Substitutions in an antibody Fv against Gp12

Target, Gp12 from Pseudomonadota (possibly one domain of it): MMKYRYTGPSSGVTLADGTEVLLWPDRVVELPEAHDYVKTLVALKHLHAEPEVVGVSTSRRKNTSDGKTEVSSGS

Starting Fv: VH: EVQLVQSGAEVKKPGSSVKVSCKASGGTFSTLTISWVRQAPGQGLEWMGAIIPILDKINYAQKFQGRVTITADESTSTAYMELSSLRSEDTAVYYCARKEFPRQYFEYWGQGTLVTVSS VL: NFMLTQPHSVSESPGKTVTISCTRSSGDIIFGGVQWYQQRPGSAPTTVIYEFNKRPSGVPDRFSGSIDSSSNSASLTISGLKTEDEADYYCQSIDFANRIAVFGGGTKLTVL

Here is the predicted structure of the unmutated complex.
């Protein structure tokens, strides 16, 4: 299972164990990377692997609201 | 301009086969899903199957498994549905409908092809 | 597999509001999405609602869609009914487990 951010039009997938996963724009989902549907969505650039570093987030606007927004760096 | 244009009406005898064509214009054929949906007179819409080129898959409704064959010719952007062993209850309007993978809805429908099965 | 159940017919007067239900027999209605198609006699279906509550360009805003998780159903609501709205209406969802489209049985809307 790997974390992905979905950026395509609304869709869905049912996994081998019967689990139903909603694919909505900008939703982070966990999906098996070996699944053919997942591979196709990655190739179409509708799925983007999320970094495992959970602290990687930033918003310049948040600095004005709480003053403790950590700076995020993507890789 | 996006269109789905189907072949013309057909009259068939019981036990024969019919092959309906659906030419897709506009868009990229390899990312389309082409489905076949029929409607018997006075009845509802009944999904028969689909070809999904980007997944290299063809799916059939269980009711039609073994009697329906869906194919496509990417070079002509044309999908085909062939229904064999025709019976009078196969009299219906046959639609093709398309959606852009991986969307859930049929964005465009063909005009329909009336197939009449009569003895 | 699941089924989508619609009332066979509904009727209402011009200017009023009608709601057509679409109930999923098993699994959560939210999986697979819900689309609504209008079909006038002699014509191919056209989309009036997709992805539960979205309208294609050109569909008037008196057409709206909703879901109700407690009854496992979706609804098409048509307000300000016009005689031109008299048609058959079908809900549709995707069964992603079997990779098939599922249609409801259809609802005949009569505008009296």
């Amino acid at each position: 299972m790997m974390k992905y951010r979905y950026t395509g039009p609304s869709s869905g997938v049912t996994l081998a164990d019967g689990t139903e996963v909603l694919l909505w724009p900008d939703r982070v989902v966990e999906l098996p990377e070996a699944h053919d549907y997942v591979k196709t969505l990655v190739a179409l650039k509708h799925l983007h692997a999320e970094p495992e570093v959970v602290g990687v987030s930033t918003s310049r606007r948040k600095n004005t609201s709480d003053g403790k927004t950590e700076v995020s760096s993507g890789s | 301009e996006v269109q789905l244009v189907q072949s013309g009406a057909e009259v068939k005898k019981p036990g024969s086969s019919v092959k309906v064509s659906c030419k897709a214009s506009g868009g990229t054929f390899s990312t389309l899903t082409i489905s076949w949906v029929r409607q018997a007179p006075g009845q509802g819409l009944e999904w028969m199957g689909a070809i999904i080129p980007i997944l290299d898959k063809i799916n059939y409704a269980q009711k039609f498994q073994g009697r329906v064959t869906i194919t496509a010719d990417e070079s002509t952007s044309t999908a085909y549905m062939e229904l064999s062993s025709l019976r009078s209850e196969d009299t219906a309007v046959y639609y093709c409908a398309r959606k852009e993978f991986p969307r859930q809805y049929f964005e465009y429908w063909g005009q329909g092809t009336l197939v009449t099965v009569s003895s | 597999n699941f089924m989508l159940t619609q009332p066979h017919s509904v009727s209402e007067s011009p200017g009023k509001t009608v709601t057509i239900s679409c109930t999923r027999s098993s699994g959560d209605i939210i999986f697979g999405g819900v689309q609504w198609y209008q079909q006038r006699p002699g014509s191919a279906p056209t989309t009036v609602i997709y992805e539960f509550n979205k309208r294609p360009s050109g569909v008037p805003d008196r057409f709206s869609g909703s879901i109700d998780s407690s009854s496992n159903s979706a609804s098409l609501t048509i307000s300000g009914l016009k005689t031109e709205d008299e048609a058959d209406y079908y809900c549709q969802s995707i069964d992603f487990a079997n990779r098939i489209a599922v249609f409801g049985g259809g609802t005949k809307l009569t505008v009296l």

The site had a helical side, where VH Ile54, Leu55 and Phe101 covered target Tyr37, Thr40, Leu41 and Leu44. VH Pro102, Arg103 and Gln104 met the neighbouring target stretch from Pro9 to Ser11, while VL lay mainly over the strands bearing target Gly12, Thr14, Glu20 and Leu22. Numbering is sequential along each chain.

Each round modified the incumbent, the best design so far. All structures and binding effects were predictions, not measurements, and may be mistaken.

Round 1. VH p.Ile54Trp/p.Phe101Tyr with VL p.Ala97His underperformed the starting design in silico. VH Ile54 and Phe101 had shared target Thr40 and Leu44, and VL Ala97 had rested on target Thr14. All three replacements added bulk, so crowding was plausible, but the variant could not be placed reliably enough to tell.

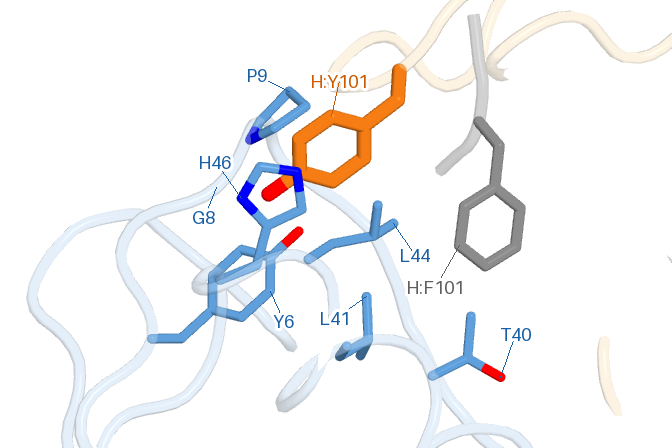
VH p.Phe101Tyr is laid onto the earlier pose near target Thr40, Leu41 and Leu44, with the old side chain gray, the new one orange and target residues blue. Dashes in these pictures mark polar contacts in a single prediction; some don't hold up in repeat predictions, and the text doesn't count them.

Round 2. VH p.Gln104Asn with VL p.Ile30Gly/p.Phe31Leu/p.Ala97Ser also underperformed, and its binding geometry was uncertain. VL Ile30 and Phe31 had together covered target Leu22. Removing one side chain and shrinking the other may have stripped that hydrophobic cover, although the four substitutions could not be separated.

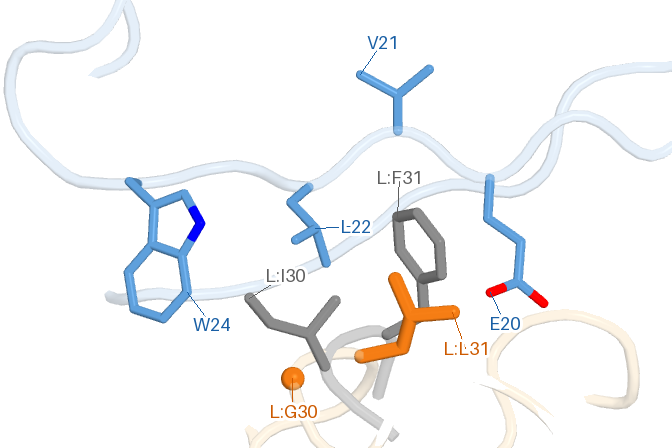
VL p.Ile30Gly/p.Phe31Leu is shown beside target Glu20, Leu22 and Trp24.

Round 3. VH p.Gln104Leu outperformed the starting design by a wide margin in silico and became the incumbent. Glutamine had hydrogen-bonded to the backbone of target Ser10 and touched Ser11. Leucine gave up the bond and lay against both serines as the Fv shifted. A buried amide must repay the cost of shedding water, so a nonpolar side chain of similar size may have been easier to accommodate, even beside polar residues.

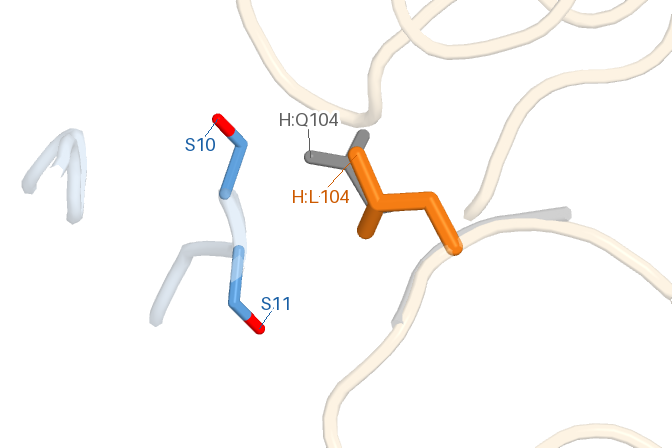
VH p.Gln104Leu is shown with target Ser10 and Ser11.

Round 4. VL p.Asn53Ser/p.Pro56Ala/p.Phe96Leu outperformed the incumbent, and all three were carried forward. VL Phe96 had spanned target Ser11, Gly12 and Val13, whereas leucine met only Gly12, and the pose moved again. VL positions 53 and 56 had no persistent contact before or after. Leucine may have sat more comfortably over the glycine, but the contacts alone did not explain the gain.

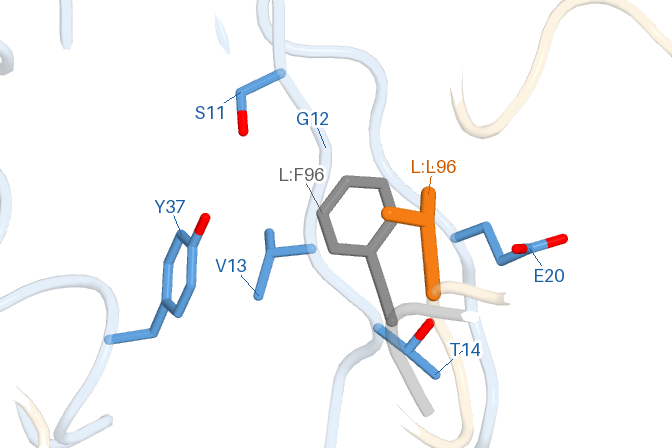
VL p.Phe96Leu appears along the target strand from Ser11 to Thr14.

Round 5. With VH p.Leu55Val/p.Arg103Val/p.Leu104Tyr and VL p.Glu51Asp, the design underperformed. VH Tyr104 gained hydrogen bonds to the backbone of target Ser11 and Gly12, and VH Val103 still met target Pro9. However, VH Val55 no longer reached target Tyr37, and VL Asp51 only grazed target Ser10. Shortening those side chains may have cost more than the new bonds returned.

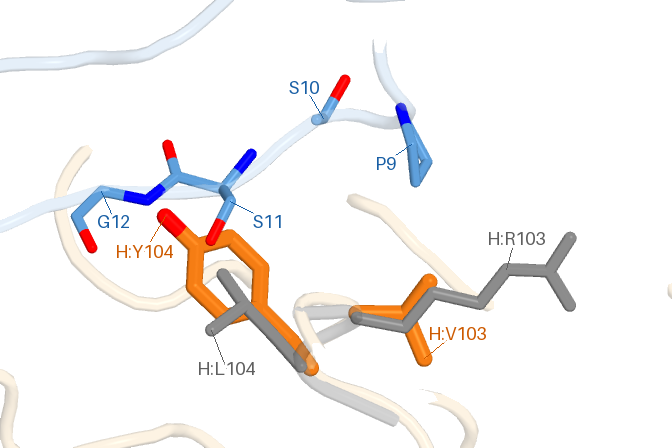
VH p.Arg103Val/p.Leu104Tyr is shown near target Pro9 to Gly12, with the old binder laid onto the new pose.

Round 6. VL p.Phe31Trp/p.Glu51Asp/p.Ala97Val underperformed in silico. The larger ring at VL 31 reached target Val21 as well as Glu20 and Leu22. Against that, VL Asp51 again fell almost out of reach of target Ser10, and VL Val97 lost the backbone hydrogen bond that the incumbent's alanine made to target Thr14. Either loss could have outweighed the added surface.

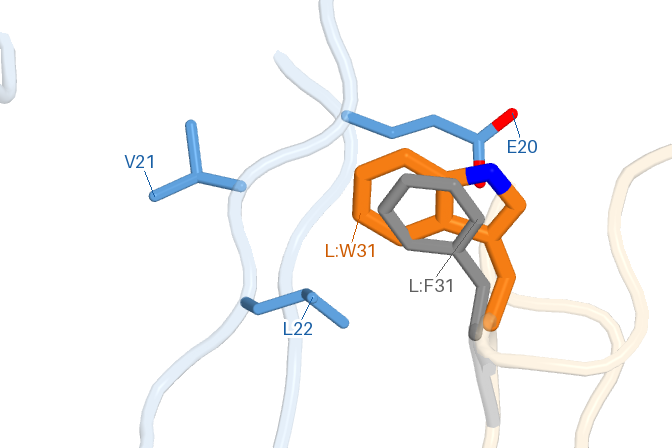
VL p.Phe31Trp is drawn with target Glu20, Val21 and Leu22.

Round 7. On its own, VH p.Leu104Lys underperformed heavily. Leucine had lain against target Ser11, but the lysine variant gave no trustworthy arrangement. A likely explanation was the cost of bringing a charge against a stretch with no acidic side chain to balance it.

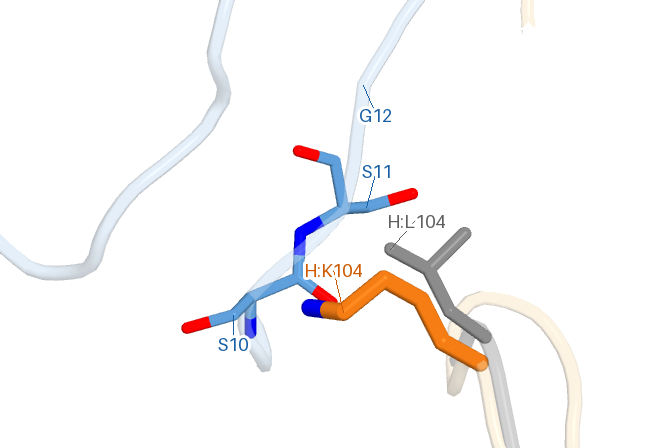
VH p.Leu104Lys is laid onto the earlier pose beside target Ser10, Ser11 and Gly12.

Round 8. VL p.Asp28Asn/p.Ile94Glu/p.Arg99Tyr/p.Ile100Met outperformed the incumbent in silico and replaced it. Of these positions, only VL 99 consistently touched the target, with tyrosine succeeding arginine against target Tyr37. Nearby, VL Leu96 gained contact with target Val13. Pairing two aromatic rings may have helped, though the other substitutions could have contributed by reshaping the loops.

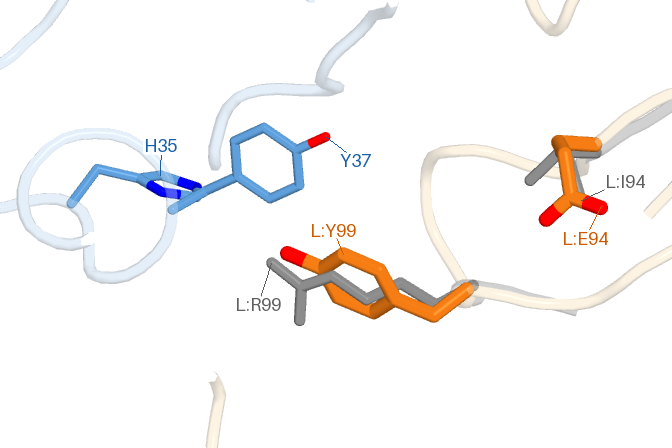
VL p.Ile94Glu/p.Arg99Tyr is shown with target His35 and Tyr37, with the old binder laid onto the new pose.

Round 9. VH p.Leu104Thr with VL p.Phe52Asn/p.Ser53Asn/p.Tyr99Arg underperformed by a large margin. The Fv shifted, and the short VH Thr104 only brushed target Ser10 and Ser11. VL Asn52 lost a faint contact with target Trp24, VL Asn53 stayed clear, and VL Arg99 still met target Tyr37. Given rounds 3 and 7, losing VH Leu104 was the leading suspect, although it was not isolated here.

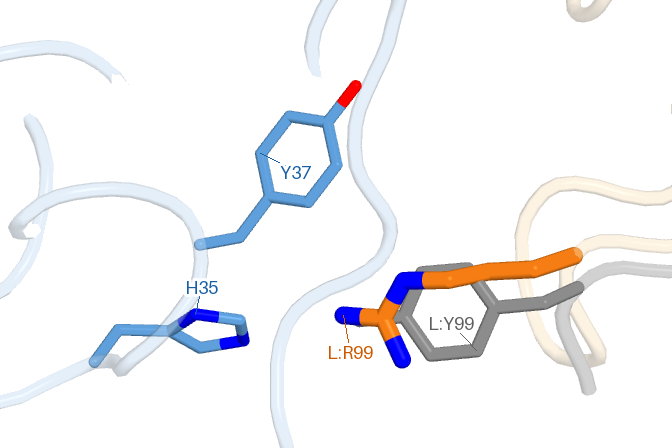
VL p.Tyr99Arg appears beside target His35 and Tyr37.

Round 10. Combining VH p.Pro102Leu with VL p.Ile30Asn/p.Leu96Ser gave a design that greatly underperformed and could not be positioned with confidence. VH Pro102 had nestled among target Pro9, Ser11, Leu41 and His46, with a backbone hydrogen bond to Ser11. Its ring may have held the loop in shape. The VL substitutions also put polar groups where hydrophobic ones had met target Leu22, Gly12 and Val13, so the damage could have been shared.

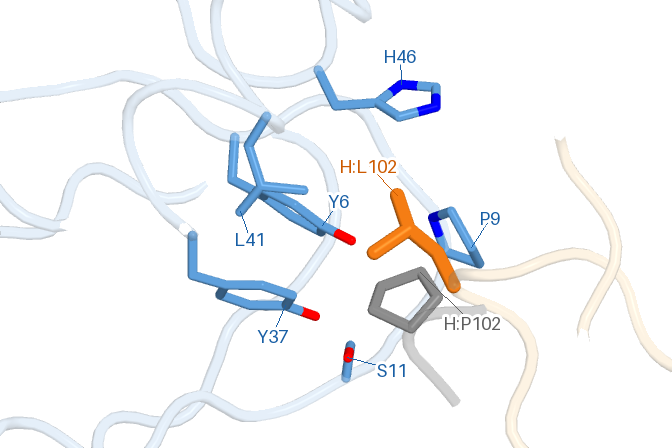
VH p.Pro102Leu is shown among target Pro9, Ser11, Leu41 and His46.

Round 11. The single substitution VL p.Glu51Arg underperformed in silico. Arginine kept glutamate's contact with target Ser10 and added a hydrogen bond to it, so the contacts did not account for the result. Reversing the charge or ordering a longer side chain may have carried a cost.

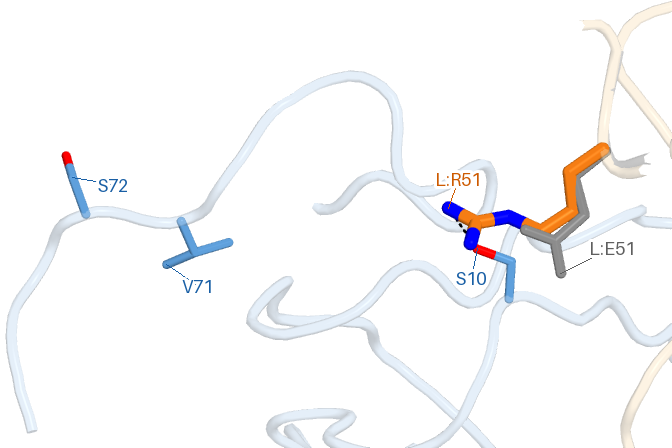
VL p.Glu51Arg is drawn with target Ser10, Val71 and Ser72.

Round 12. VL p.Phe31Leu, now tried alone, underperformed the incumbent. Leucine still met target Glu20 and Leu22, but VL Leu96 lost target Val13. The broad phenyl ring may therefore have helped seat VL across the strands in a way that a smaller hydrophobic group could not.

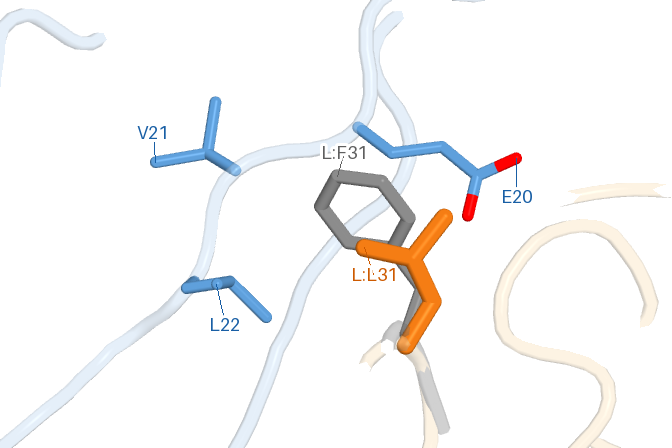
VL p.Phe31Leu is shown next to target Glu20, Val21 and Leu22.

Round 13. The variant carrying VH p.Leu104Asn and VL p.Phe52Tyr/p.Ser53Asn underperformed. VL Tyr52 engaged target Trp24 more fully than phenylalanine had, while VL Asn53 remained off the interface. VH Asn104 traded leucine's steady contact with target Ser11 for glancing ones from Ser10 to Gly12, consistent with a preference for a nonpolar side chain there.

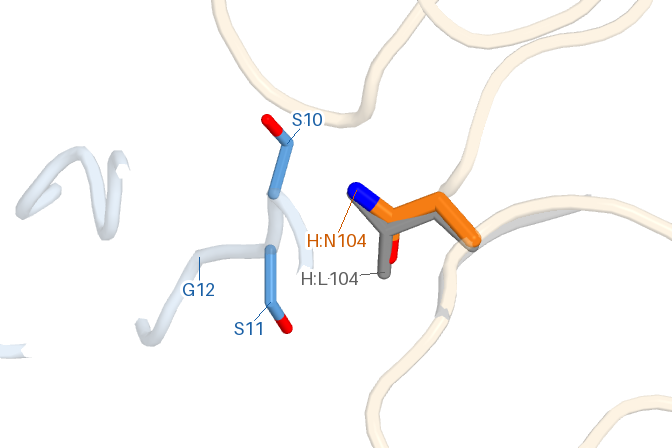
VH p.Leu104Asn appears with target Ser10, Ser11 and Gly12.

Round 14. VH p.Ile54Leu/p.Arg103Trp with VL p.Phe31Tyr/p.Leu96Tyr underperformed severely in silico. The old residues had spanned the site, from target Thr40 and Leu44 through Pro9 to Gly12 and Leu22. Larger rings might have crowded the interface, but without a dependable model of the complex no cause could be assigned.

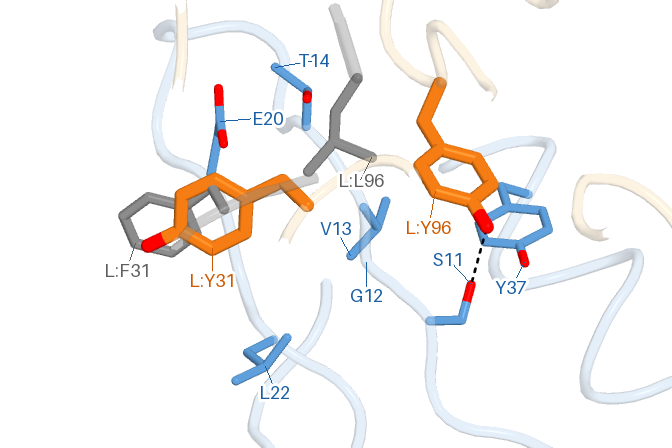
VL p.Phe31Tyr/p.Leu96Tyr is shown near target Gly12, Val13, Glu20 and Leu22.

Round 15. VL p.Phe52Tyr/p.Ser53Asn/p.Leu96Phe/p.Ala97Ser underperformed. VL Phe96 spread across target Ser11 to Thr14, further than leucine had, and VL Ser97 kept the backbone hydrogen bond to Thr14. VL Tyr52 skimmed target Leu22 instead of Trp24, and VL Asn53 made no lasting contact. These contacts offered no clear explanation, although the substitutions at VL 53 and 96 undid part of round 4.

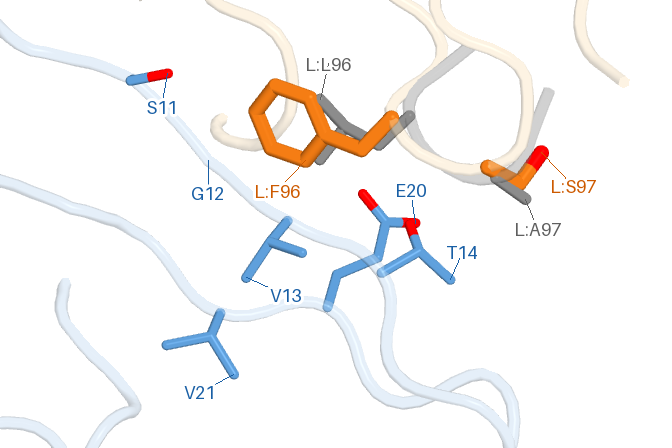
VL p.Leu96Phe/p.Ala97Ser is drawn along target Ser11 to Thr14.

Round 16. With VL p.Phe31Lys, the Fv underperformed in silico. Lysine retained contact with target Glu20 and Leu22 and formed a salt bridge to Glu20, but the pose moved and VL Leu96 lost target Val13, as in round 12. The charge pair apparently did not make up for the missing ring.

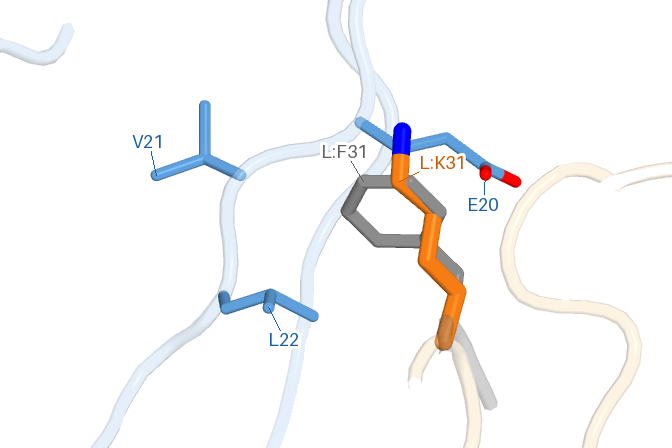
VL p.Phe31Lys is shown with target Glu20, Val21 and Leu22.

Round 17. VL p.Phe52Ser roughly matched the incumbent in silico and was not kept. Phenylalanine had only brushed target Trp24, and serine had no regular partner, suggesting that this ring contributed little to predicted binding.

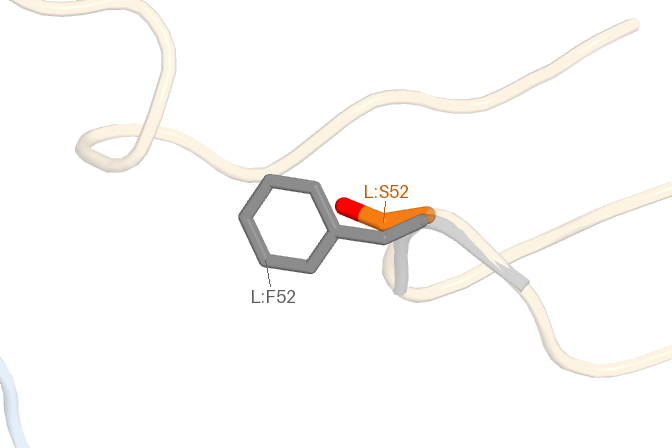
VL p.Phe52Ser is shown with the old binder laid onto the new pose and no target residue near enough to draw.

The best design came from round 8. It carried VH p.Gln104Leu and VL p.Asp28Asn/p.Asn53Ser/p.Pro56Ala/p.Ile94Glu/p.Phe96Leu/p.Arg99Tyr/p.Ile100Met. It far outperformed the starting Fv in silico, although its interface was predicted with only moderate confidence.

Final Fv: VH: EVQLVQSGAEVKKPGSSVKVSCKASGGTFSTLTISWVRQAPGQGLEWMGAIIPILDKINYAQKFQGRVTITADESTSTAYMELSSLRSEDTAVYYCARKEFPRLYFEYWGQGTLVTVSS VL: NFMLTQPHSVSESPGKTVTISCTRSSGNIIFGGVQWYQQRPGSAPTTVIYEFSKRASGVPDRFSGSIDSSSNSASLTISGLKTEDEADYYCQSEDLANYMAVFGGGTKLTVL

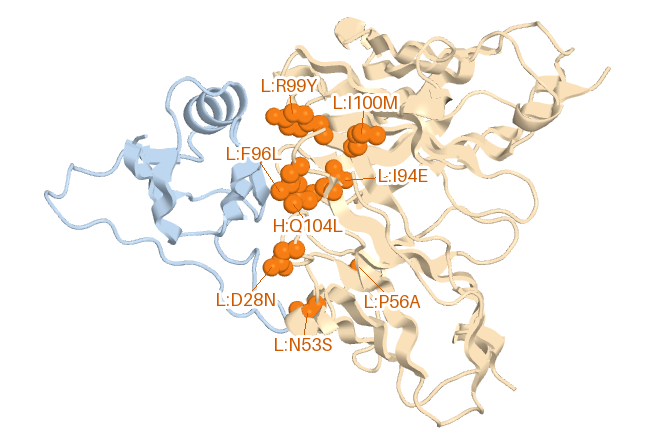
The final complex is shown with the target pale blue, the binder pale orange and side chains that differ from the start as orange spheres.

The predictions favored a largely nonpolar binding surface across the target's helical side and strands. The clearest preferences, supported by single substitutions, were leucine at VH 104 against target Ser11, phenylalanine at VL 31 over target Glu20 and Leu22, and glutamate rather than arginine at VL 51 beside target Ser10.

Evidence elsewhere came from grouped substitutions and was less certain. It favored keeping hydrophobic VH Ile54, Leu55 and Phe101 on the helix, rigid VH Pro102 beside it, and VL Ile30 on target Leu22. It also supported aliphatic VL Leu96 over target Gly12 and Val13, small VL Ala97 at target Thr14, and aromatic VL Tyr99 against target Tyr37.

The predictions argued against charged or short polar residues at VH 104 and against enlarging several contact residues at once. Extra hydrogen bonds, a salt bridge and broader contact all appeared in designs that underperformed, so none was by itself a sign of stronger predicted binding.